Student: The target is the molybdopterin synthase sulfur carrier subunit from Bacteroidota: MELLIFGSLTDIIGKNSLVLEAPNNTEQLKKSLLEQYPGLAQAHYFLAINKIMVHDNQPLQEGDVVALMPAFSGG

The starting binder is this nanobody, numbered sequentially along its chain: QVQLVESGGGLVQAGGSLRLSCAASRRLSEDDGMAWFRQAPGKEREFVAKIRWGRGSTTYGDSVKGRFTISRDKGKNTVYLQMDSLKPEDTAVYYCAANALYIKSDSAEYYSYWGQGTQVTVSS

In silico complex, binder last:
């Protein structure tokens, strides 16, 4: 699975992309990301799986491309 | 936060075996990556082996493939490195490392948690 990181999230994670074995689902991915990168606790972001924005828990597969997108508060 | 404690290092003759252990201070999750790295004097840290906690997927460095085996015991919250057919060039401080994602790169930069290391010395 490829993880693409955008905007201010790159400052927190220190990378533009990661290649990893897919977690089982997006909730597990979020938990693992927060554990690995505690600075995400102060960030608002959403996920897109294969260019489709998701808001609820979704399964993940090894071929997926997941984007971490910062949530903008205007401007 | 996780604390990692290595044990099992020591002095062994070439051709011998050692088993290293790494105990984690908290229960590990399905997607946690556990790894062994080593560093000999005057050399950069070298990837040895990694295991995905949940699925048990493993990867080995080329220099140890076929001689070393990484494994885990979920009940003991512990990762092992079985080192067989040891050579003098295996002499190093061995470090246990962890991250919360199973990243396919072998680079040490992806690991957030590190043990203090255990010395392995292989005499000829």
């Amino acid at each position: 699975m490829e993880l693409l990181i955008f905007g201010s999230l790159t400052d927190i994670i220190g990378k533009n992309s990661l290649v990893l074995e897919a977690p089982n689902n997006t909730e597990q991915l979020k938990k693992s990301l927060l554990e690995q990168y505690p600075g995400l606790a102060q960030a608002h972001y959403f996920l897109a799986i294969n260019k489709i924005m998701v808001h609820d828990n979704q399964p993940l597969q090894e071929g997926d491309v997941v984007a971490l997108m910062p949530a903008f508060s205007g401007g | 936060q996780v604390q990692l404690v290595e044990s099992g290092g020591g002095l062994v003759q070439a051709g011998g075996s050692l088993r290293l252990s790494c105990a984690a201070s908290r229960r590990l999750s399905e997607d946690d990556g556990m790894a062994w790295f080593r560093q000999a004097p005057g050399k950069e840290r070298e990837f040895v082996a990694k295991i995905r906690w949940g699925r048990g997927s493993t990867t080995y460095g080329d220099s140890v493939k076929g001689r070393f085996t990484i494994s885990r015991d979920k009940g003991k919250n512990t990762v092992y490195l079985q080192m067989d057919s040891l050579k003098p060039e295996d002499t190093a401080v061995y470090y246990c490392a962890a991250n919360a994602l199973y990243i396919k790169s072998d680079s040490a930069e992806y690991y957030s948690y590190w043990g203090q290391g255990t010395q392995v010395t292989v005499s000829s």

Tutor: Every structure and binding effect here is computed rather than measured.

Student: The first candidate is L101->I, in the binder's CDR3, where leucine rests against target helix residues S32 and Q36. Does it bind more tightly than the starting design?

Tutor: No, predicted binding is weaker. Isoleucine additionally reaches target L20 and L33, but binder Y113 loses a hydrogen bond to target E35. Branching next to the backbone may fit this spot less well, despite the extra contacts.

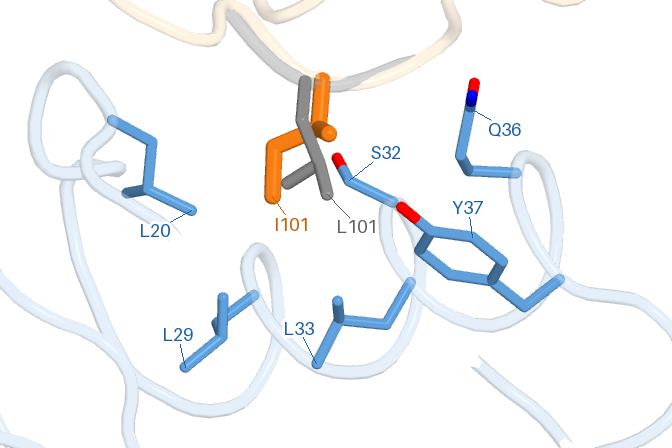
L101->I beside target L20, S32, L33 and Q36, with the old side chain gray, the new one orange and target residues blue. Here and below, any dashes link polar atoms that lie close in one sampled model; only those that persist from model to model count as bonds in the text.

Student: Binder Y110 lies against target K15 and L18, and its backbone hydrogen-bonds to Q36. Before I order Y110->D, does it hurt binding?

Tutor: No, it is predicted to be essentially neutral. Aspartate keeps the backbone bond and forms a salt bridge with K15, which may offset the lost ring packing. The starting design remains the current lead.

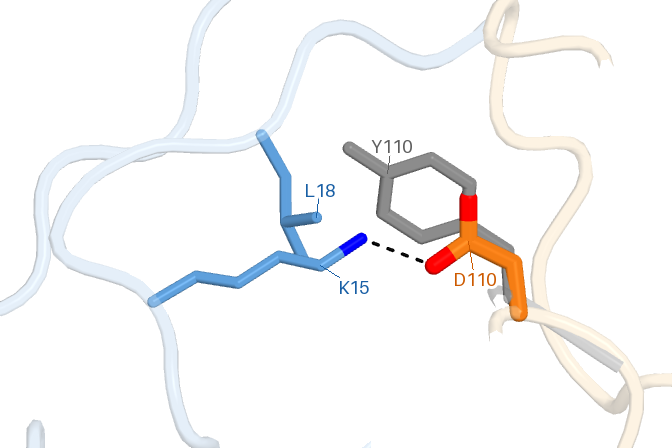
Y110->D with target K15 and L18.

Student: Next come R55->K and I103->P. In CDR2, R55 bonds to the backbone of target A22 and forms a salt bridge with E62; I103 contacts target L18. Is this candidate worse?

Tutor: Yes, it is predicted to be worse. Lysine keeps the charge but holds neither partner, while proline leaves L18 and only grazes target V19 and L20. Either loss could be responsible.

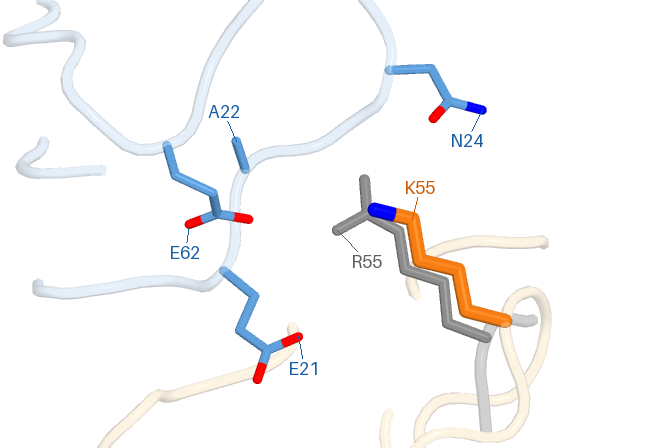
R55->K with target E21, A22, N24 and E62.

Student: Binder S105 has no lasting contact with the target. Does S105->T tighten binding?

Tutor: No, modelled binding is weaker. Threonine just brushes target V19, and binder K104 gains a salt bridge with target E62, so the contacts do not explain the drop.

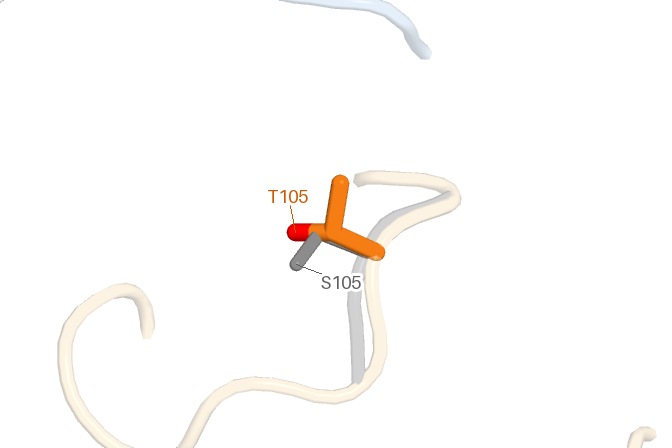
S105->T, with no target residue close enough to be drawn.

Student: What about A100->G with Y110->V? A100 nestles against target S32, E35 and Q36, with backbone bonds to S32 and Q36, and Y110 covers target K15 and L18. Does the pair hurt?

Tutor: Yes, binding is expected to suffer. The binder cannot be placed reliably, so any explanation is tentative: glycine may loosen the loop, and valine offers less surface than tyrosine.

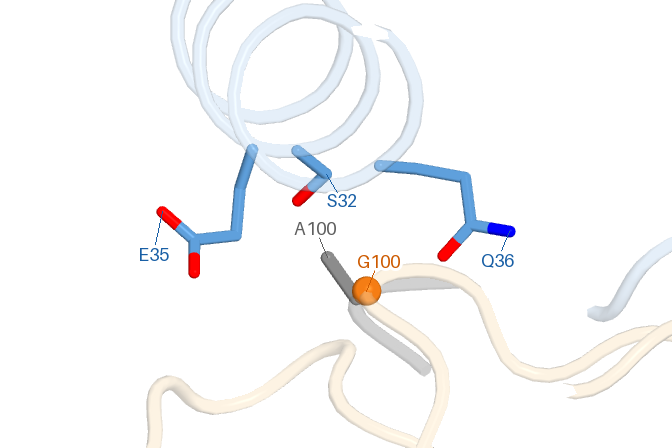
A100->G with target S32, E35 and Q36.

Student: Now S57->D and K104->R. S57 hydrogen-bonds to target E21, while K104 pairs backbone to backbone with target V19 and lies along V19, L20 and E21. Is this worse than the current lead?

Tutor: Yes, far worse in the prediction, with no trustworthy bound arrangement. Aspartate could repel E21, but this candidate cannot separate the two mutations.

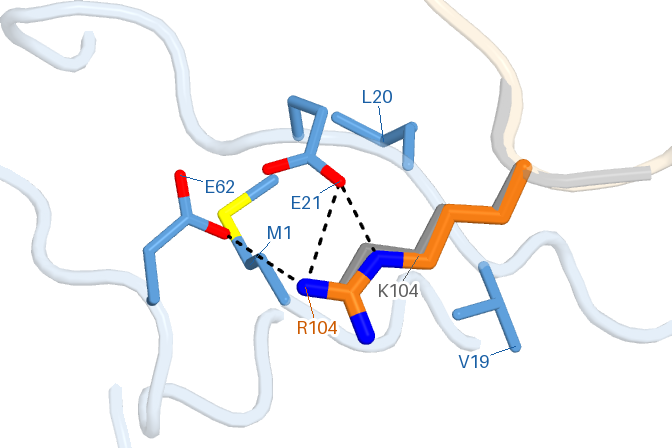
K104->R with target V19, L20, E21 and E62.

Student: Take R55->E with Y110->F. R55 holds target A22 and E62, and Y110 meets target K15, L18 and Q36. Is binding tighter?

Tutor: No, it is predicted to be much weaker, and the docking is again uncertain. Reversing a charge beside E62 seems a likelier cause than removing a hydroxyl from the ring.

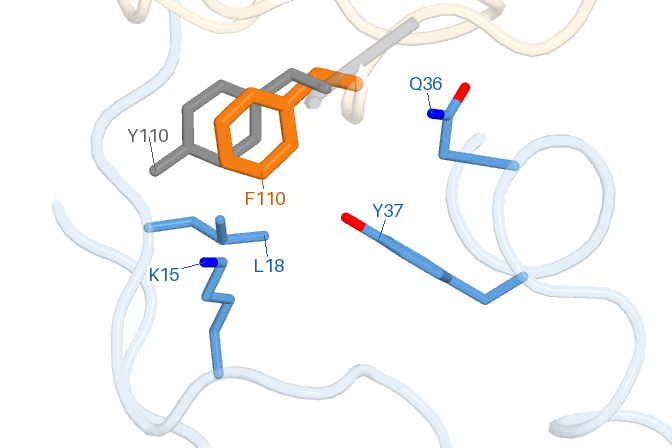
Y110->F with target K15, L18, Q36 and Y37.

Student: Binder N99, in CDR3, only grazes target Q36. Would N99->Q hurt binding?

Tutor: No, it is predicted to help greatly, and this candidate becomes the current lead. Glutamine still only grazes Q36. Nearby, binder L101 gains target L20 and releases Q36, while binder A100 loses its packing against target S32. The longer side chain may reseat the loop, but the contacts do not explain so large a gain.

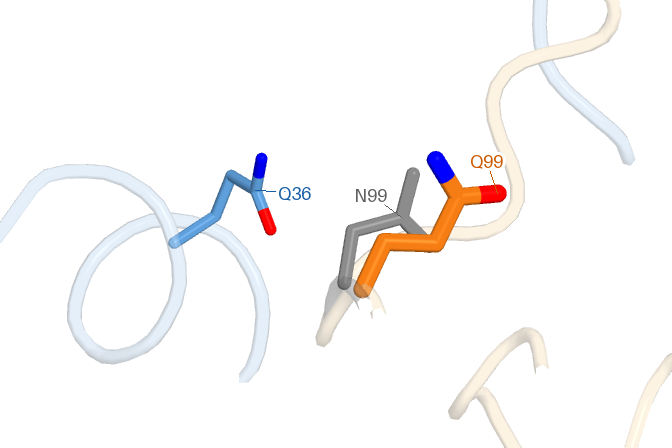
N99->Q with target Q36.

Student: Keeping Q99, consider A108->E and Y110->F. A108 makes no persistent contact, and Y110 still covers target K15 and L18. Is this candidate worse?

Tutor: No, the two are computed to be comparable, so the current lead stays. E108 finds no partner, and phenylalanine preserves all the tyrosine's contacts. The hydroxyl looks dispensable, which strengthens the suspicion against R55->E earlier.

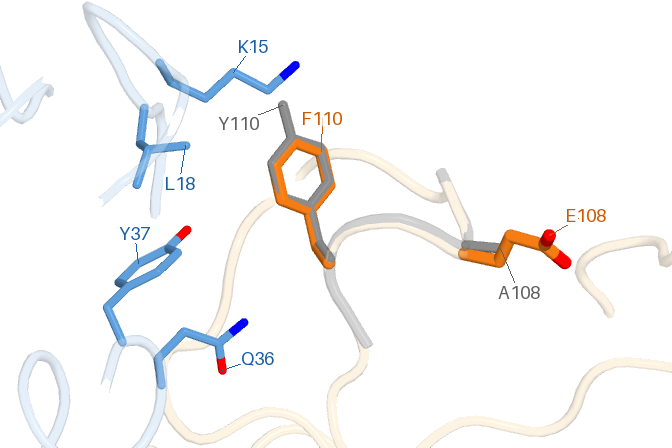
Y110->F and A108->E with target K15, L18, Q36 and Y37.

Student: In CDR2, binder R52 lies against target E21, forms a salt bridge with it and bonds to the backbone of A22. Does R52->F bind more tightly?

Tutor: No, predicted binding is weaker. The ring still touches E21 but makes neither polar interaction. Bulk alone apparently cannot replace arginine's charge and hydrogen-bond donors.

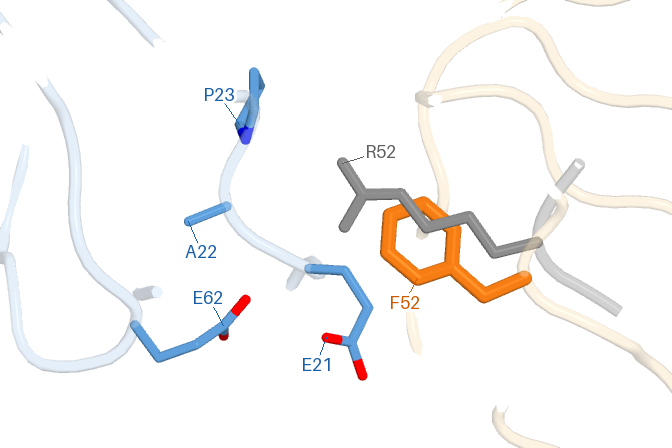
R52->F with target E21, A22, P23 and E62.

Student: Next are D31->L and K104->E. D31, in CDR1, touches target P23, and K104 runs along target V19, L20 and E21. Do these hurt?

Tutor: Yes, modelled binding suffers badly. Leucine keeps P23 and adds target Q28. Glutamate holds on to V19 but leaves L20 and E21, while binder R52 loses target A22 and binder R55 loses target E62. Extra negative charge may disturb this acidic patch, though leucine could contribute too.

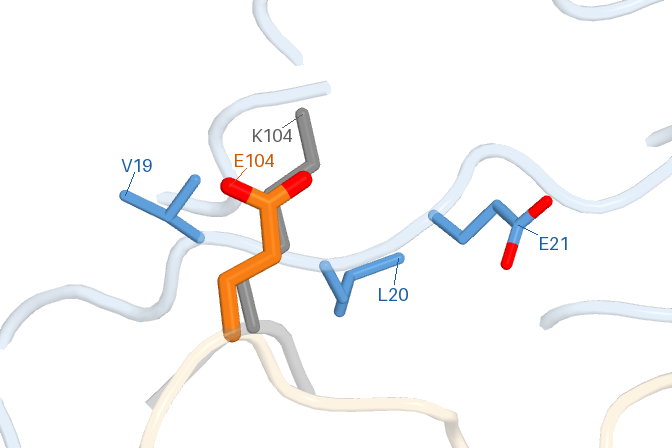
K104->E with target V19, L20 and E21.

Student: Is R52->N with I103->L worse? R52 grips target E21 and A22, and I103 rests on the target's strand at L18.

Tutor: Yes, it is predicted to be far worse. Leucine keeps L18 and adds target L20, but asparagine manages only a hydrogen bond to E21. Losing the salt bridge is a plausible cause, as with R52->F, although leucine's share is unknown.

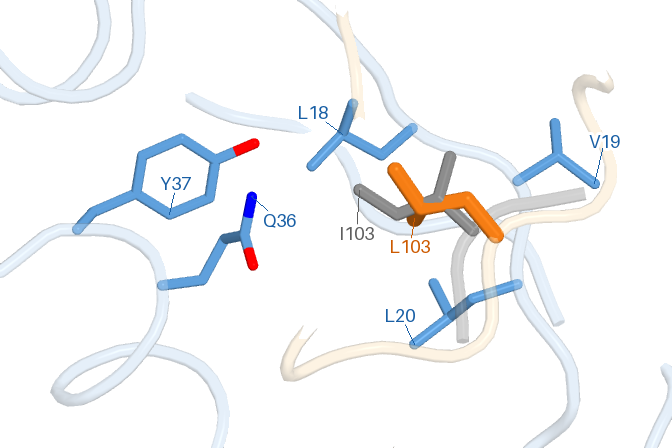
I103->L with target L18, V19, L20, Q36 and Y37.

Student: Y102 and K104 make backbone bonds to target E21 and V19, respectively, and lie against that stretch. Does Y102->F with K104->Y tighten binding?

Tutor: No, computed binding is much weaker. Both new residues keep their predecessors' contacts, yet binder L101 loses target L20 and binder I103 loses target L18. The loop may shift, or the lysine's charge may be missed; neither mutation can be singled out.

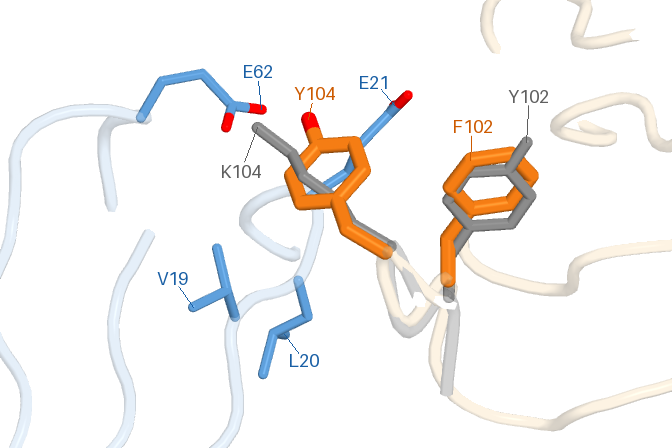
K104->Y and Y102->F with target V19, L20, E21 and E62.

Student: Now A100->P and K104->R. A100 makes backbone bonds to target S32 and Q36, and K104 follows target V19 through E21. Should I expect harm?

Tutor: No, the prediction is essentially neutral, and the current lead stays. Proline, lacking a backbone NH, keeps only the bond to S32. Arginine preserves the lysine's contacts and adds a salt bridge with target E62, perhaps compensating. Its tolerance here points toward S57->D as the trouble in that earlier pair.

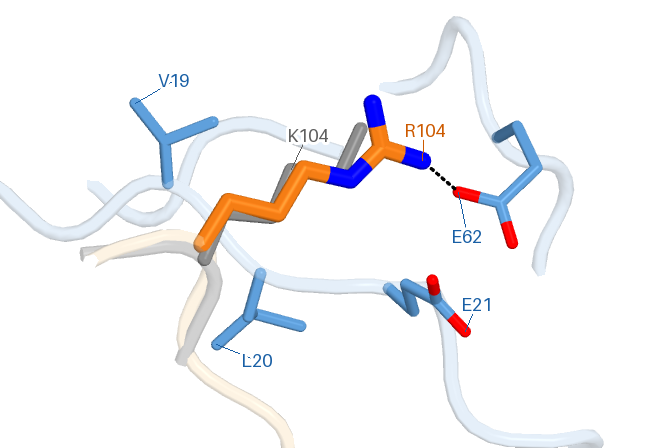
K104->R with target V19, L20, E21 and E62.

Student: Consider Y102->N and Y113->H. Y102 lies against target E21, and Y113 hydrogen-bonds to target E35. Is this candidate worse?

Tutor: Yes, modelled binding is worse. Asparagine keeps both the packing and the backbone bond with E21, but histidine no longer holds E35, and binder R55 loses target E62. Those lost polar contacts may account for it.

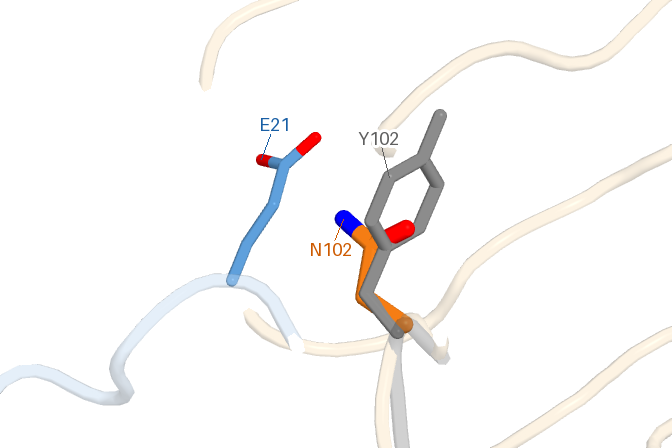
Y102->N with target E21.

Student: What of Q99->N with Y110->A? Q99 brushes target Q36, while Y110 covers target K15 and L18 and bonds to Q36. Is binding tighter?

Tutor: No, it is predicted to be far weaker, even though N99 hydrogen-bonds to Q36. Alanine only skims K15 and Q36, and binder E109 loses its salt bridge with K15. Undoing the favorable glutamine probably costs much, and removing the ring may add to that.

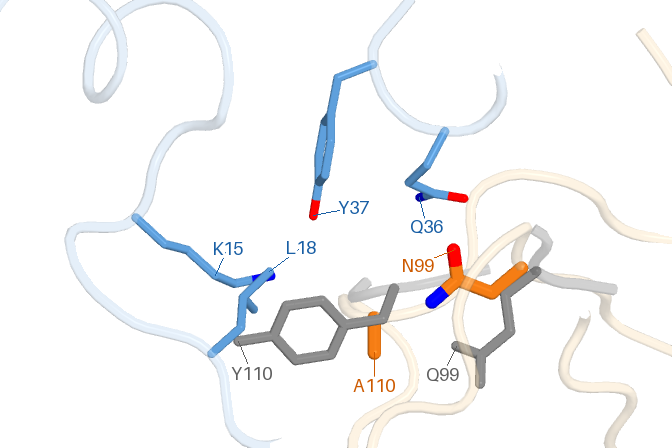
Y110->A and Q99->N with target K15, L18, Q36 and Y37.

Student: Before I order R55->D with A100->S, do they hurt? R55 holds target A22 and E62, and A100 sits against the target's helix at E35 and Q36.

Tutor: Yes, binding is expected to suffer. Serine keeps alanine's contacts and adds packing against target S32. Aspartate finds no partner, however, and binder R52 loses its salt bridge with target E21 and its bond to A22. That suggests the two arginines work together.

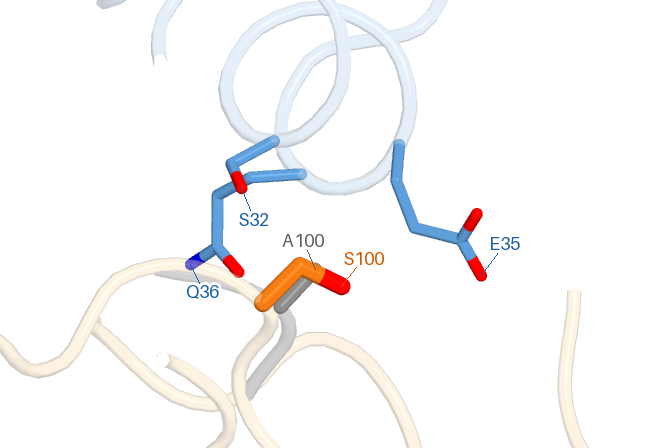
A100->S with target S32, E35 and Q36.

Student: Next are Y110->F and S112->N. Y110 meets target K15, L18 and Q36, while S112 now only brushes Q36. Is this worse than the current lead?

Tutor: No, it is predicted to be better, and it becomes the current lead with both mutations. Phenylalanine keeps the tyrosine's contacts, while asparagine hydrogen-bonds to both the backbone and side chain of Q36. Since Y110->F was neutral alongside A108->E, asparagine is the likelier contributor, though it is never tested alone.

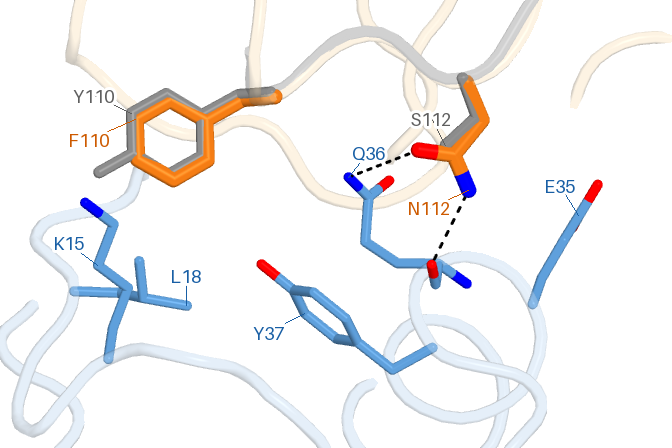
Y110->F and S112->N with target K15, L18, E35, Q36 and Y37.

Student: Take R55->A and N112->S. R55 holds target A22 and E62, and N112 bonds to the backbone and side chain of target Q36. Does this bind more tightly?

Tutor: No, predicted binding is weaker. Alanine loses both partners, and serine keeps only the bond to the Q36 side chain. Binder D31 also loses a hydrogen bond to target S32. Both mutations plausibly cost something.

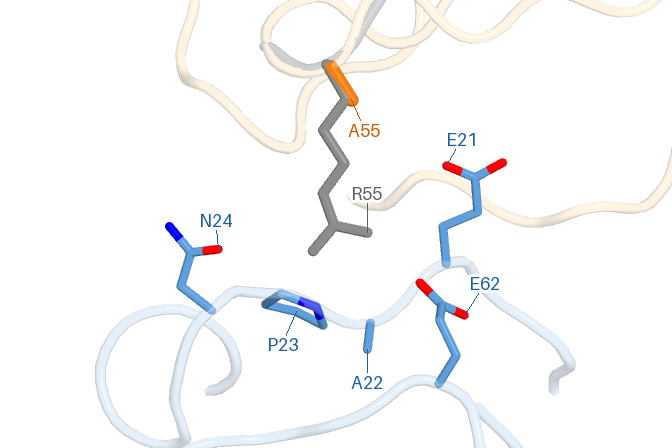
R55->A with target E21, A22, P23, N24 and E62.

Student: Which design comes out best overall?

Tutor: The one carrying N99->Q, Y110->F and S112->N. It is predicted to bind far better than the start, with a confidently modelled interface: QVQLVESGGGLVQAGGSLRLSCAASRRLSEDDGMAWFRQAPGKEREFVAKIRWGRGSTTYGDSVKGRFTISRDKGKNTVYLQMDSLKPEDTAVYYCAAQALYIKSDSAEFYNYWGQGTQVTVSS

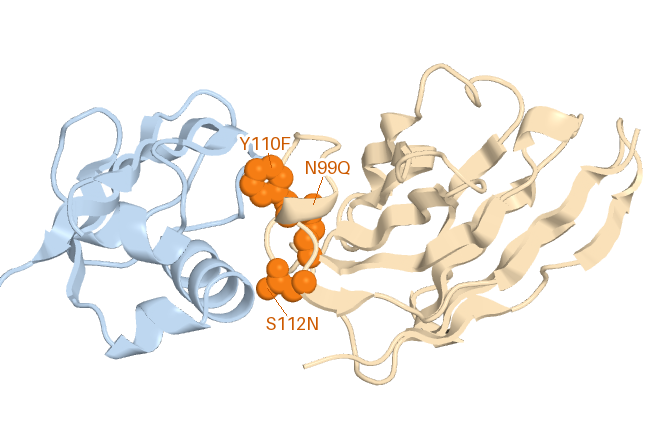
The final complex, with the target pale blue, the binder pale orange and the side chains that differ from the start as orange spheres.

Student: So what does this target want from a binder?

Tutor: The predictions favor positive charge facing the target's E21 and E62. Binder R52 and R55 supply it and also bond to the backbone of target A22, and every candidate replacing either fares worse. Binder 104 suits lysine or arginine, and it joins Y102 in backbone pairing with target V19 and E21.

Along the target's helix, they favor a compact residue at binder 100, leucine at 101, glutamine at 99 and asparagine at 112 to hold target Q36. Binder I103 and an aromatic ring at 110 cover target L18, although aspartate at 110 is tolerated, perhaps by pairing with target K15. Salt bridges from binder R26 to target E35 and binder E109 to target K15 persist, but neither residue is varied.

The predictions argue against acidic residues at binder 55, 57 and 104, and against shrinking 110 to alanine or valine, though all of that evidence comes from paired mutations. They also disfavor isoleucine at 101 and threonine at 105, where added contact comes with weaker predicted binding.